The target is a DinB-like domain-containing protein from Weissella, and the sequence used here may be just one domain of it. Its binding site is a mostly helical surface with aromatic and charged side chains, and the binder is a 66-residue miniprotein. Every structure and binding outcome below comes from a model, and none has been measured.

Target sequence: MRKQHPFNFEKWYQFLVNAEGVQIPWVEGEHMTTHPVYDDQMVSLVRSFEWSDYYDQNYDRTLHQKGLDQLREEEVDMIARTSHDFRELRAVTSVIIHEERHLEGMWAAMLEKGILLRLLQRLESQTPTDFLGPNY

Starting binder: SRSEAYRAMFDALDRLRDRALARGDDEMLERLYDANEELVDLRNERAPQSVVDDFADELDDIIDDA

Predicted complex (target, then binder):
């Protein structure tokens, strides 16, 4: 039986607190484009979350079922501040983590405005007691 | 580059995880989870190159065992 794969929320909060209000640098890339440059802690946070049981592998289906197909930044922040729906919080967090590949700057907005911090804090607070098994 | 080295190692972990999932190899999945968390920590802490090289050796052992 596969063991539970937790996510260590507390590990990341100081980084996320420090990131709020700090502009992410953008550098020139190939073909006259610009790209955000993320701190190693952000990349590490993403890797840890993606491998945890908190990552919703089917977030697109979950979001569709909840009528959240086209999330705007304001809606993400509202969910982060007010939601009591664990499945909603998992899916919204998962799409934020995943969608940088499709639209660069998603993480930058979420970091700069403190939205990712609030989202993770809410997700932690709404985790059902039976969601994860024993921690390591 | 440092960034490229980390990406290569994370990509290898991803491929190994896909294989382990397809085979239902729960022991390898637990080993890969631990390895992923270790690599996450090394990157997050900006570990010295000698420590990263030691991890690369560990990853080679995992690849051989997979």
């Amino acid at each position: 039986m596969r063991k539970q794969h937790p996510f260590n929320f507390e590990k990341w909060y100081q980084f996320l607190v420090n990131a709020e209000g700090v502009q992410i640098p953008w550098v020139e890339g190939e073909h006259m484009t610009t790209h955000p440059v993320y701190d190693d802690q952000m990349v590490s946070l993403v890797r840890s979350f993606e491998w945890s049981d908190y990552y919703d592998q089917n977030y697109d289906r979950t979001l569709h079922q909840k009528g959240l197909d086209q999330l705007r930044e304001e809606e993400v922040d509202m969910i982060a501040r007010t939601s009591h729906d664990f499945r909603e919080l998992r899916a919204v967090t998962s799409v934020i983590i995943h969608e940088e590949r499709h639209l660069e700057g998603m993480w930058a907005a979420m970091l700069e405005k403190g939205i990712l911090l609030r989202l993770l804090q809410r997700l932690e607070s709404q985790t059902p007691t039976d969601f994860l098994g024993p921690n390591y | 580059s440092r960034s490229e080295a980390y990406r290569a190692m994370f990509d290898a972990l991803d491929r190994l995880r896909d294989r382990a999932l397809a085979r239902g190899d729960d022991e390898m999945l637990e080993r890969l989870y631990d390895a992923n968390e270790e690599l996450v920590d090394l990157r997050n802490e900006r570990a010295p190159q000698s420590v990263v090289d030691d991890f690369a050796d560990e990853l080679d052992d995992i690849i051989d065992d997979a």

The site includes the target's helical residues K11, W12, D40, Q41, V43, S44, R47, S48, E50 and W51, with K3, H5 and D39 in loops. At the start, the binder's first helix lays F10 against target R47, and L13 and R17 against W51. Its second helix runs from E30 and Y33, near target H5, through V40, beside target W12, to R43, which pairs with target D40. Each candidate adds mutations to the running best, initially this starting binder, and is compared with it.

Can you tell whether D14N, D26N and D41G together improve or worsen binding? They are predicted to worsen it. Binder N14 still hydrogen-bonds to target R47 and W51, but lacks the charge for D14's salt bridge to R47. G41 gives up the salt bridge to target K11, while N26 keeps its contact with target R2. The lost charge pairs are a plausible cause, and glycine may also loosen the second helix. The starting binder stays.

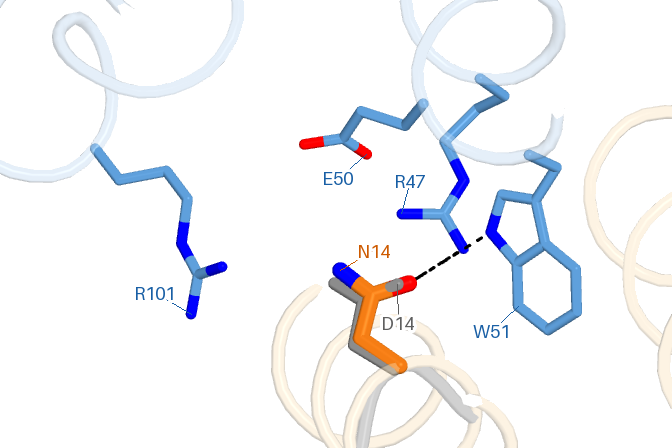
D14N near target R47 and W51, with the old binder laid onto the new pose; in close-ups, old side chains are gray, new ones orange and target residues blue. Here and below, any dashes link polar atoms that lie close in one sampled model; the description keeps to bonds found in a majority of the models.

Determine whether binding rises after V40I, R43A and R46D. Yes, predicted binding rises sharply. Binder I40 rests on target R47 and S48, without valine's contacts to W12 and S44. A43 and D46 both abandon salt bridges to target D40, while binder Y33 gains contact with target P6 and N44 a hydrogen bond to S44. With so much lost, the contacts do not explain the gain. All three mutations enter the running best.

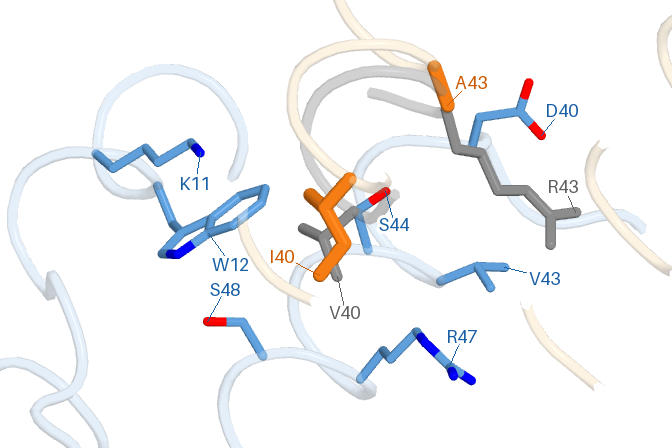
V40I and R43A beside target W12, D40, S44, R47 and S48.

Does the pair N36H and I40V tend to help or spoil binding? In the model it seems to do neither. Binder H36 stays against target R47 and W51, but its hydrogen bond goes to W51 where asparagine's went to R47. V40 regains W12 and S44 and lets go of R47, and binder E30 loses target H5. Gains and losses may cancel, and neither mutation is kept.

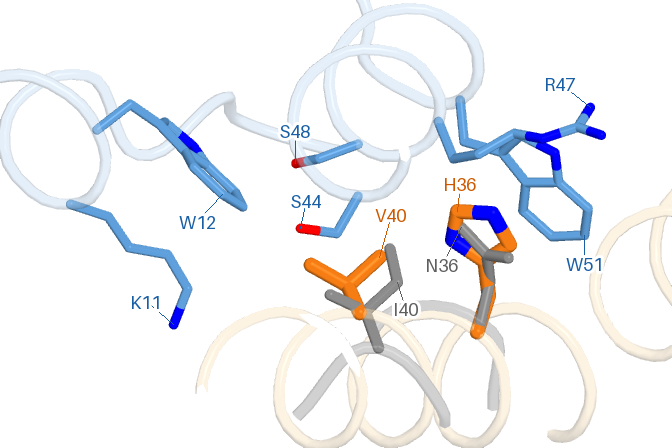
I40V and N36H among target W12, S44, R47, S48 and W51.

Would I40V with D41N improve or worsen binding? The prediction is much worse, and the model cannot place the binder reliably. Valine at binder position 40 has already appeared in well-placed designs, so suspicion falls on D41N, which removes the charge paired with target K11. That mutation is not tested alone, however.

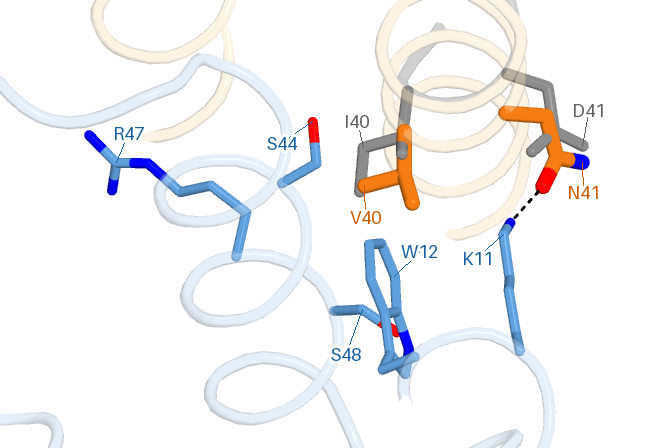
I40V and D41N near target K11, W12 and S48.

Does binding rise after A43R and D46K? Yes, it is predicted to rise. Binder R43 lies against target D40 and hydrogen-bonds to S44, where alanine made no lasting contact. Position 46, in a binder loop, has no stable partner before or after, but replacing a negative charge with a positive one may suit the nearby target D39 and D40. Both mutations join I40 in the running best.

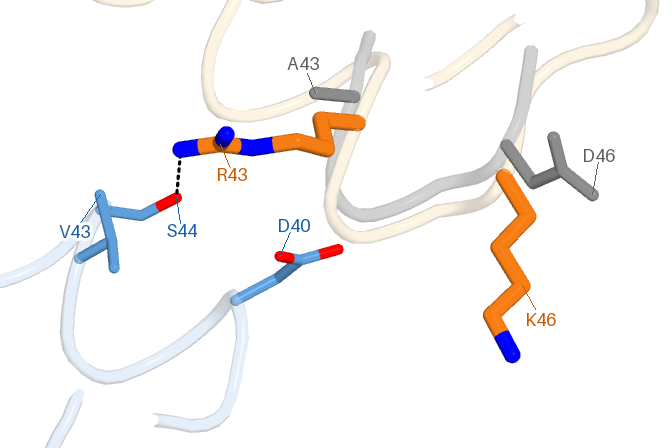
A43R and D46K with target D40, V43 and S44.

Do F10W and L13H, both in the binder's first helix, help or spoil binding? They spoil it badly in the prediction. W10 still meets target R47 but loses a backbone hydrogen bond there. H13 keeps contact with W51 and adds a hydrogen bond to R47, while binder Y33 loses target P6. These shifts hardly explain so large a drop; perhaps the bulkier ring or the polar histidine fits poorly where phenylalanine and leucine sat.

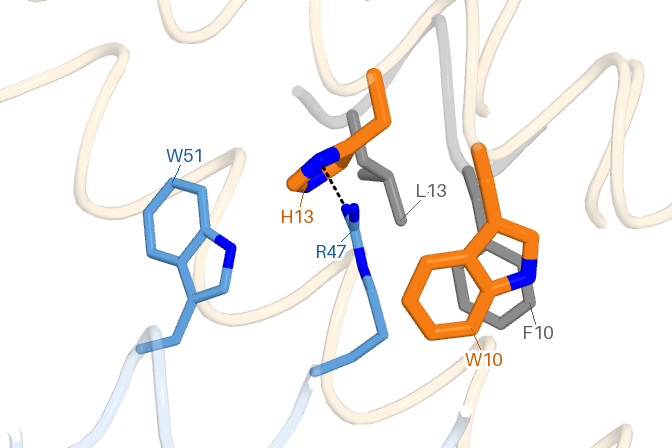
F10W and L13H facing target R47 and W51.

Can you tell whether L13K and I40L improve or worsen binding? They greatly worsen the prediction, leaving no trustworthy arrangement of the complex. Binder L13 lay against target W51, and lysine brings a charge to that nonpolar contact, near the positive R47. Leucine branches differently from isoleucine and may not fit among target W12, R47 and S48. Either could be responsible.

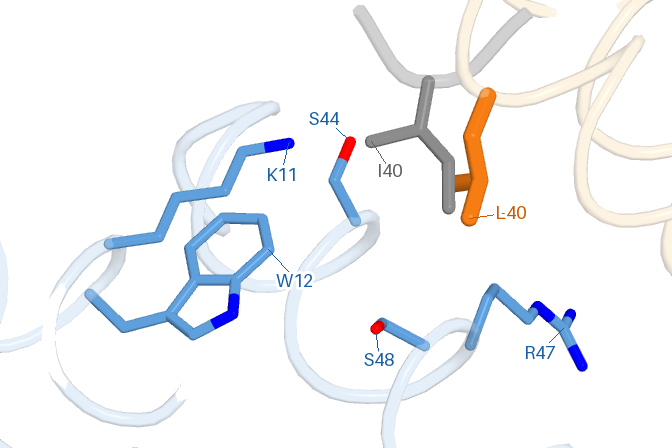
I40L beside target W12, R47 and S48.

Determine whether binding rises after R17H and N36V. No, predicted binding falls steeply, and the binder's position becomes uncertain. Binder R17 and N36 both touched target W51, and N36 also hydrogen-bonded to R47. Histidine has less reach than arginine, and valine's side chain cannot hydrogen-bond, so the hold on this patch may weaken from both helices.

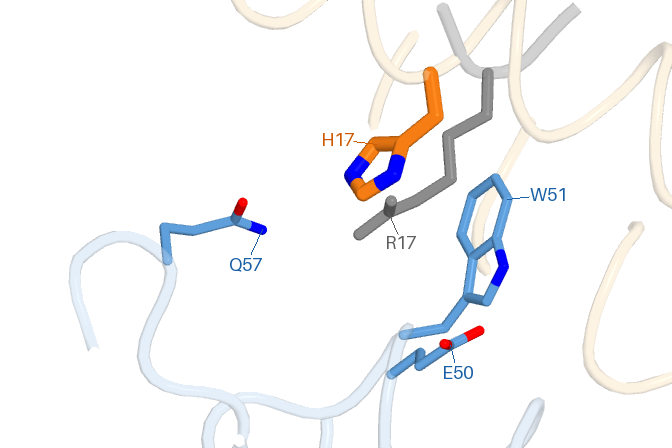
R17H near target E50 and W51.

Do R17H, R43Q and N44D tend to help or spoil binding? They are predicted to spoil it. Binder H17 keeps contact with target W51, which hints that N36V was the larger problem in the previous candidate. Q43 only grazes target D40 and S44, and D44 trades a hydrogen bond to S44 for a salt bridge to K11. The new bridge does not rescue the set, perhaps because the binder becomes more negative beside the acidic target D40.

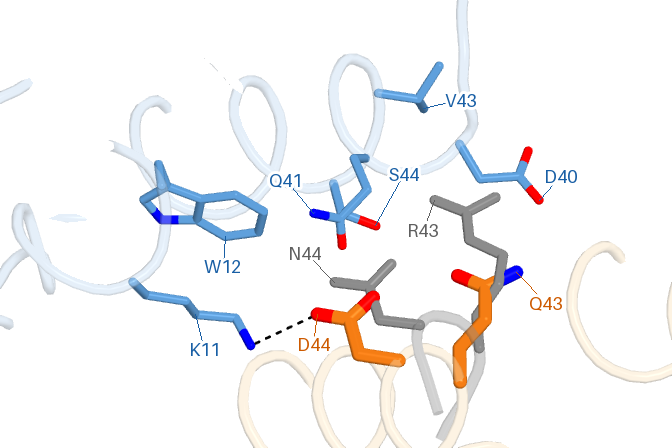
N44D and R43Q near target K11, D40 and S44.

Would Y33R with I40R improve or worsen binding? It is computed to be far worse, with no dependable placement. Binder Y33 covered target H5 and P6 and hydrogen-bonded to the P6 backbone, while I40 nestled among W12, R47 and S48. Long, charged arginines probably copy neither fit, and one at position 40 could be repelled by target R47.

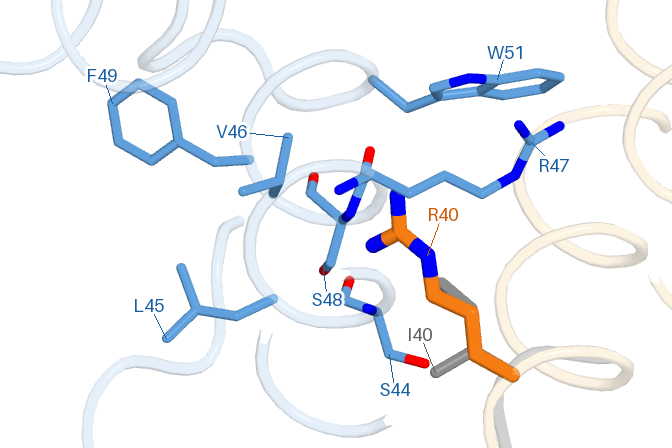
I40R near target S44, R47 and S48, with the variant laid onto the earlier design's pose.

Does binding rise after L32Q and I40V? No, the prediction drops sharply, and the model settles on no clear complex. Binder L32 supplied a hydrophobic surface to target W51, which polar glutamine would replace poorly. Since V40 is tolerated in other designs, L32Q is the likelier cause, though that is an inference.

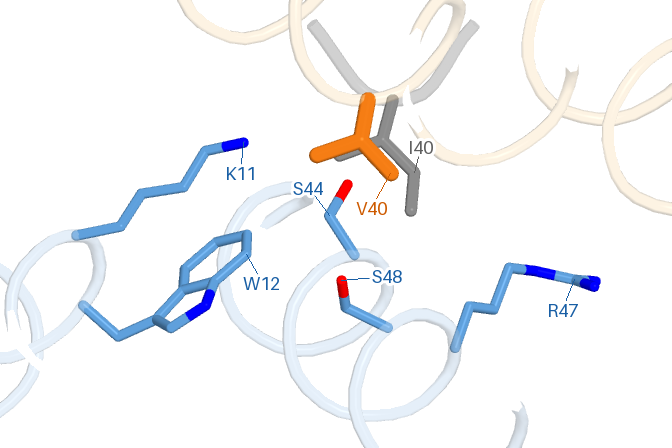
I40V among target W12, S44, R47 and S48.

Do L29N, Y33S and E37S help or spoil binding? They spoil predicted binding severely, and the binder cannot be placed with confidence. Binder L29 only brushed target H5, but Y33 lay across H5 and P6, and E37 hydrogen-bonded to S48. The short serines probably cannot reach these partners, and all three replacements are less favorable in a helix.

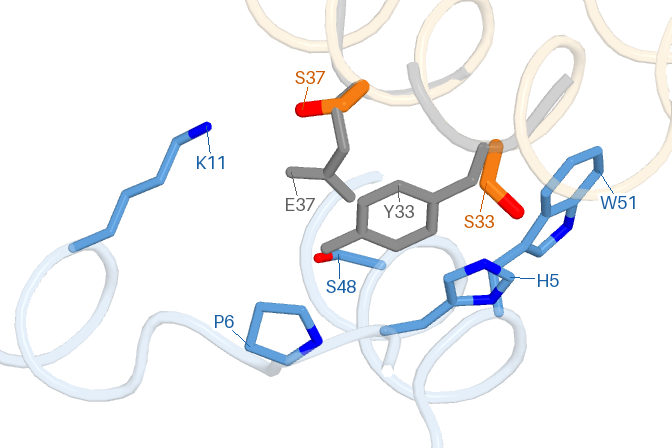
Y33S and E37S near target H5, P6 and S48, with the variant laid onto the earlier design's pose.

Can you tell whether L21E, N36H and I40V improve or worsen binding? They are predicted to improve it. Binder H36 lies against target R47 and W51 and hydrogen-bonds to W51, and V40 adds S44 to its contacts with W12, R47 and S48. Binder D14 gains a hydrogen bond to W51, and E30 and R43 form salt bridges to target K3 and D40, although Y33 loses P6.

Binder position 21 makes no lasting target contact with either side chain. N36H and I40V were neutral earlier, so the difference may come from E21 acting indirectly or from the R43 and K46 now present. All three mutations are carried into the running best.

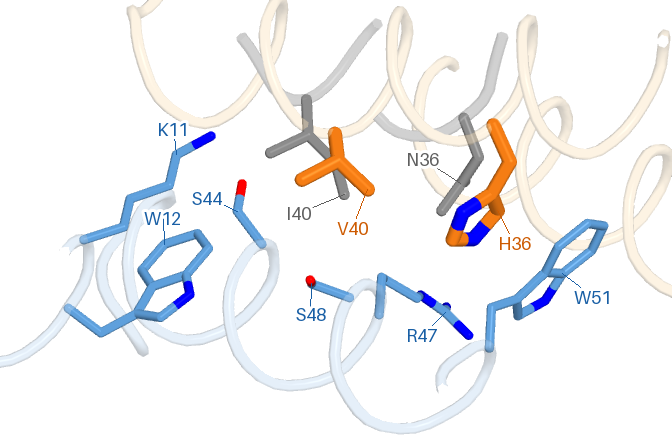
I40V and N36H with target W12, S44, R47, S48 and W51.

Determine whether binding rises after D11W and D14L. No, it falls a long way in the model, which finds no reliable binding position. Binder D11 only skimmed target R47, while D14 hydrogen-bonded to W51. Hydrophobic replacements remove that bond and the negative charge near R47, which suggests that this edge of the site prefers polar partners.

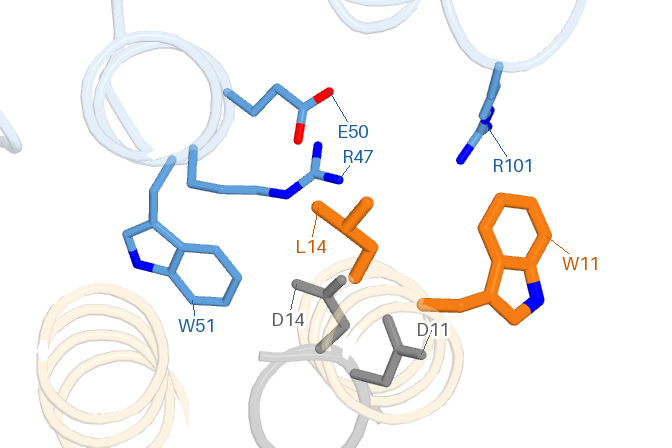
D14L and D11W near target R47 and W51.

Do R17W, N44K and K46N tend to help or spoil binding? They are predicted to spoil it considerably. Binder W17 still touches target W51, but L32 no longer does. K44 leaves target S44, lies along K11 and W12, and hydrogen-bonds to Q41. N46 loses the salt bridges that lysine makes to target D39 and D40 in the running best. Those losses, and a positive charge placed beside K11, may outweigh the new contacts.

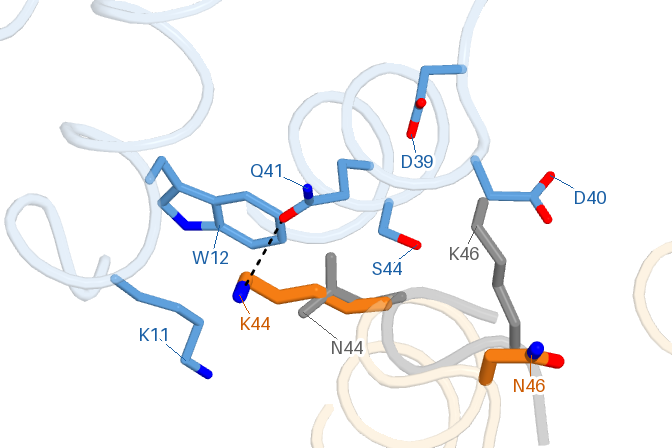
N44K and K46N near target K11, W12, D39, D40 and Q41.

Would L13V, Y33I and H36Q improve or worsen binding? The modelled result is much worse, with no convincing complex. All three original binder residues touched target W51; Y33 also met H5, and H36 met R47. Shortening the leucine and removing both rings probably leaves the tryptophan poorly enclosed, though the damage cannot be divided among the mutations.

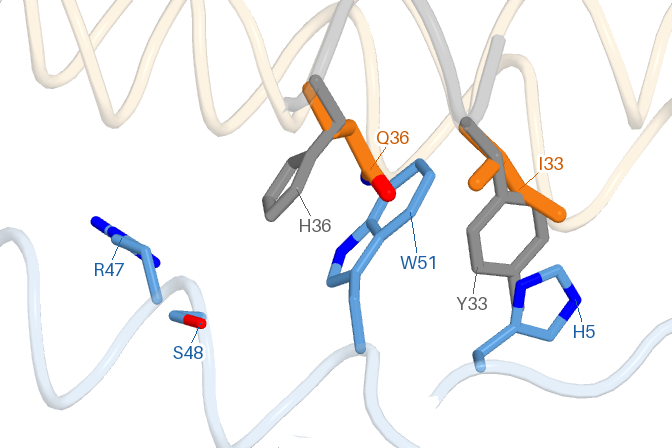
H36Q and Y33I near target H5, R47 and W51, with the variant laid onto the earlier design's pose.

Does binding rise after E30M and H36S? No, predicted binding falls heavily, and the binder's placement is again unreliable. Methionine cannot keep binder E30's salt bridge to target K3. Serine can hydrogen-bond, but is probably too small to span target R47 and W51 as H36 does.

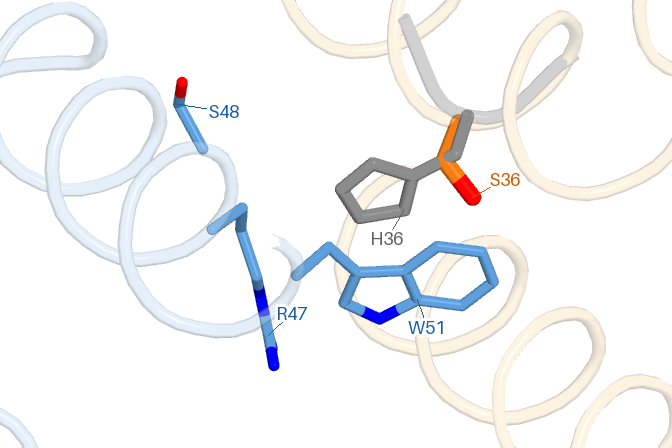
H36S beside target R47 and W51, with the variant laid onto the earlier design's pose.

Do L42I and N44A help or spoil binding? They are predicted to help. Binder position 42 has no persistent target contact either way. A44 keeps the contact with target W12 and the backbone hydrogen bond to S44, and its side chain now meets Q41 in place of S44. Binder K46 loses its salt bridge to D40 but keeps the one to D39. A small, helix-favoring alanine may fit this spot well, though L42I could also contribute. Both mutations are kept.

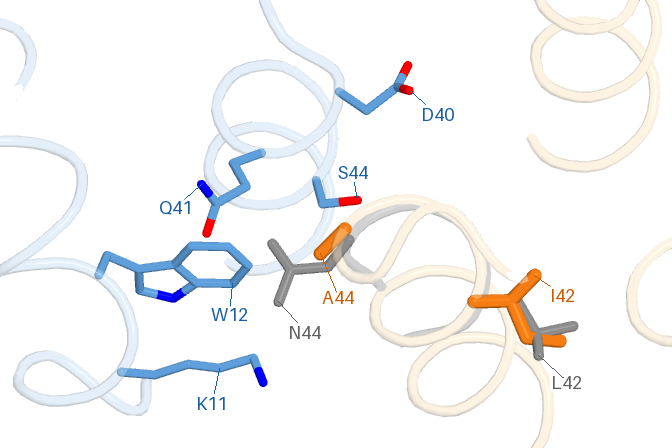
N44A and L42I near target W12, Q41 and S44.

That candidate is the best overall, with a confidently modelled interface and much better predicted binding than the start. Its net mutations are L21E, N36H, L42I, N44A and R46K.

Final binder: SRSEAYRAMFDALDRLRDRAEARGDDEMLERLYDAHEELVDIRAEKAPQSVVDDFADELDDIIDDA

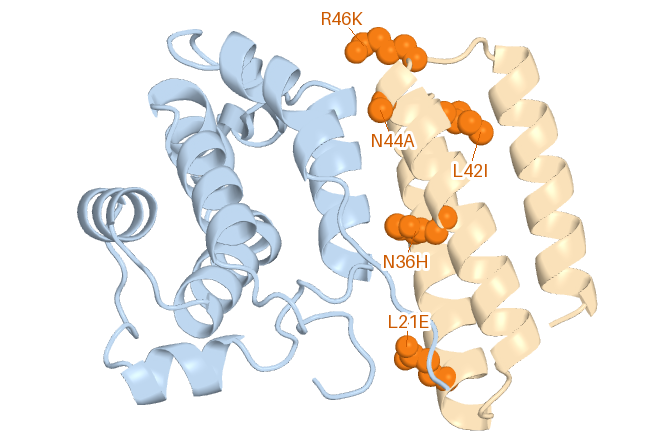
The whole final complex, with the target pale blue, the binder pale orange and side chains that differ from the start as orange spheres.

What does this target want from a binder? The predictions favor surrounding target W51 with hydrophobic L13 and L32, aromatic Y33 and long R17, with hydrogen bonds from D14 and H36. Binder F10 and H36 also lie against target R47. At binder position 40 they favor valine or isoleucine, facing target W12, R47 and S48, and at 44 a small, uncharged residue such as alanine. Around this center they favor matched charges: binder E30 with target K3, D41 with K11, and R43 and K46 with D40 and D39, although one large gain came with those last pairings removed.

The predictions argue against polar replacements for binder L13 or L32, loss of the Y33 ring, hydrophobic residues at 11 and 14, neutralizing D41, leucine or arginine at 40, and a charge at 44. Asparagine and histidine both serve at 36, whereas candidates with valine, glutamine or serine there fare poorly. Because every candidate combines mutations, each of these preferences remains an inference.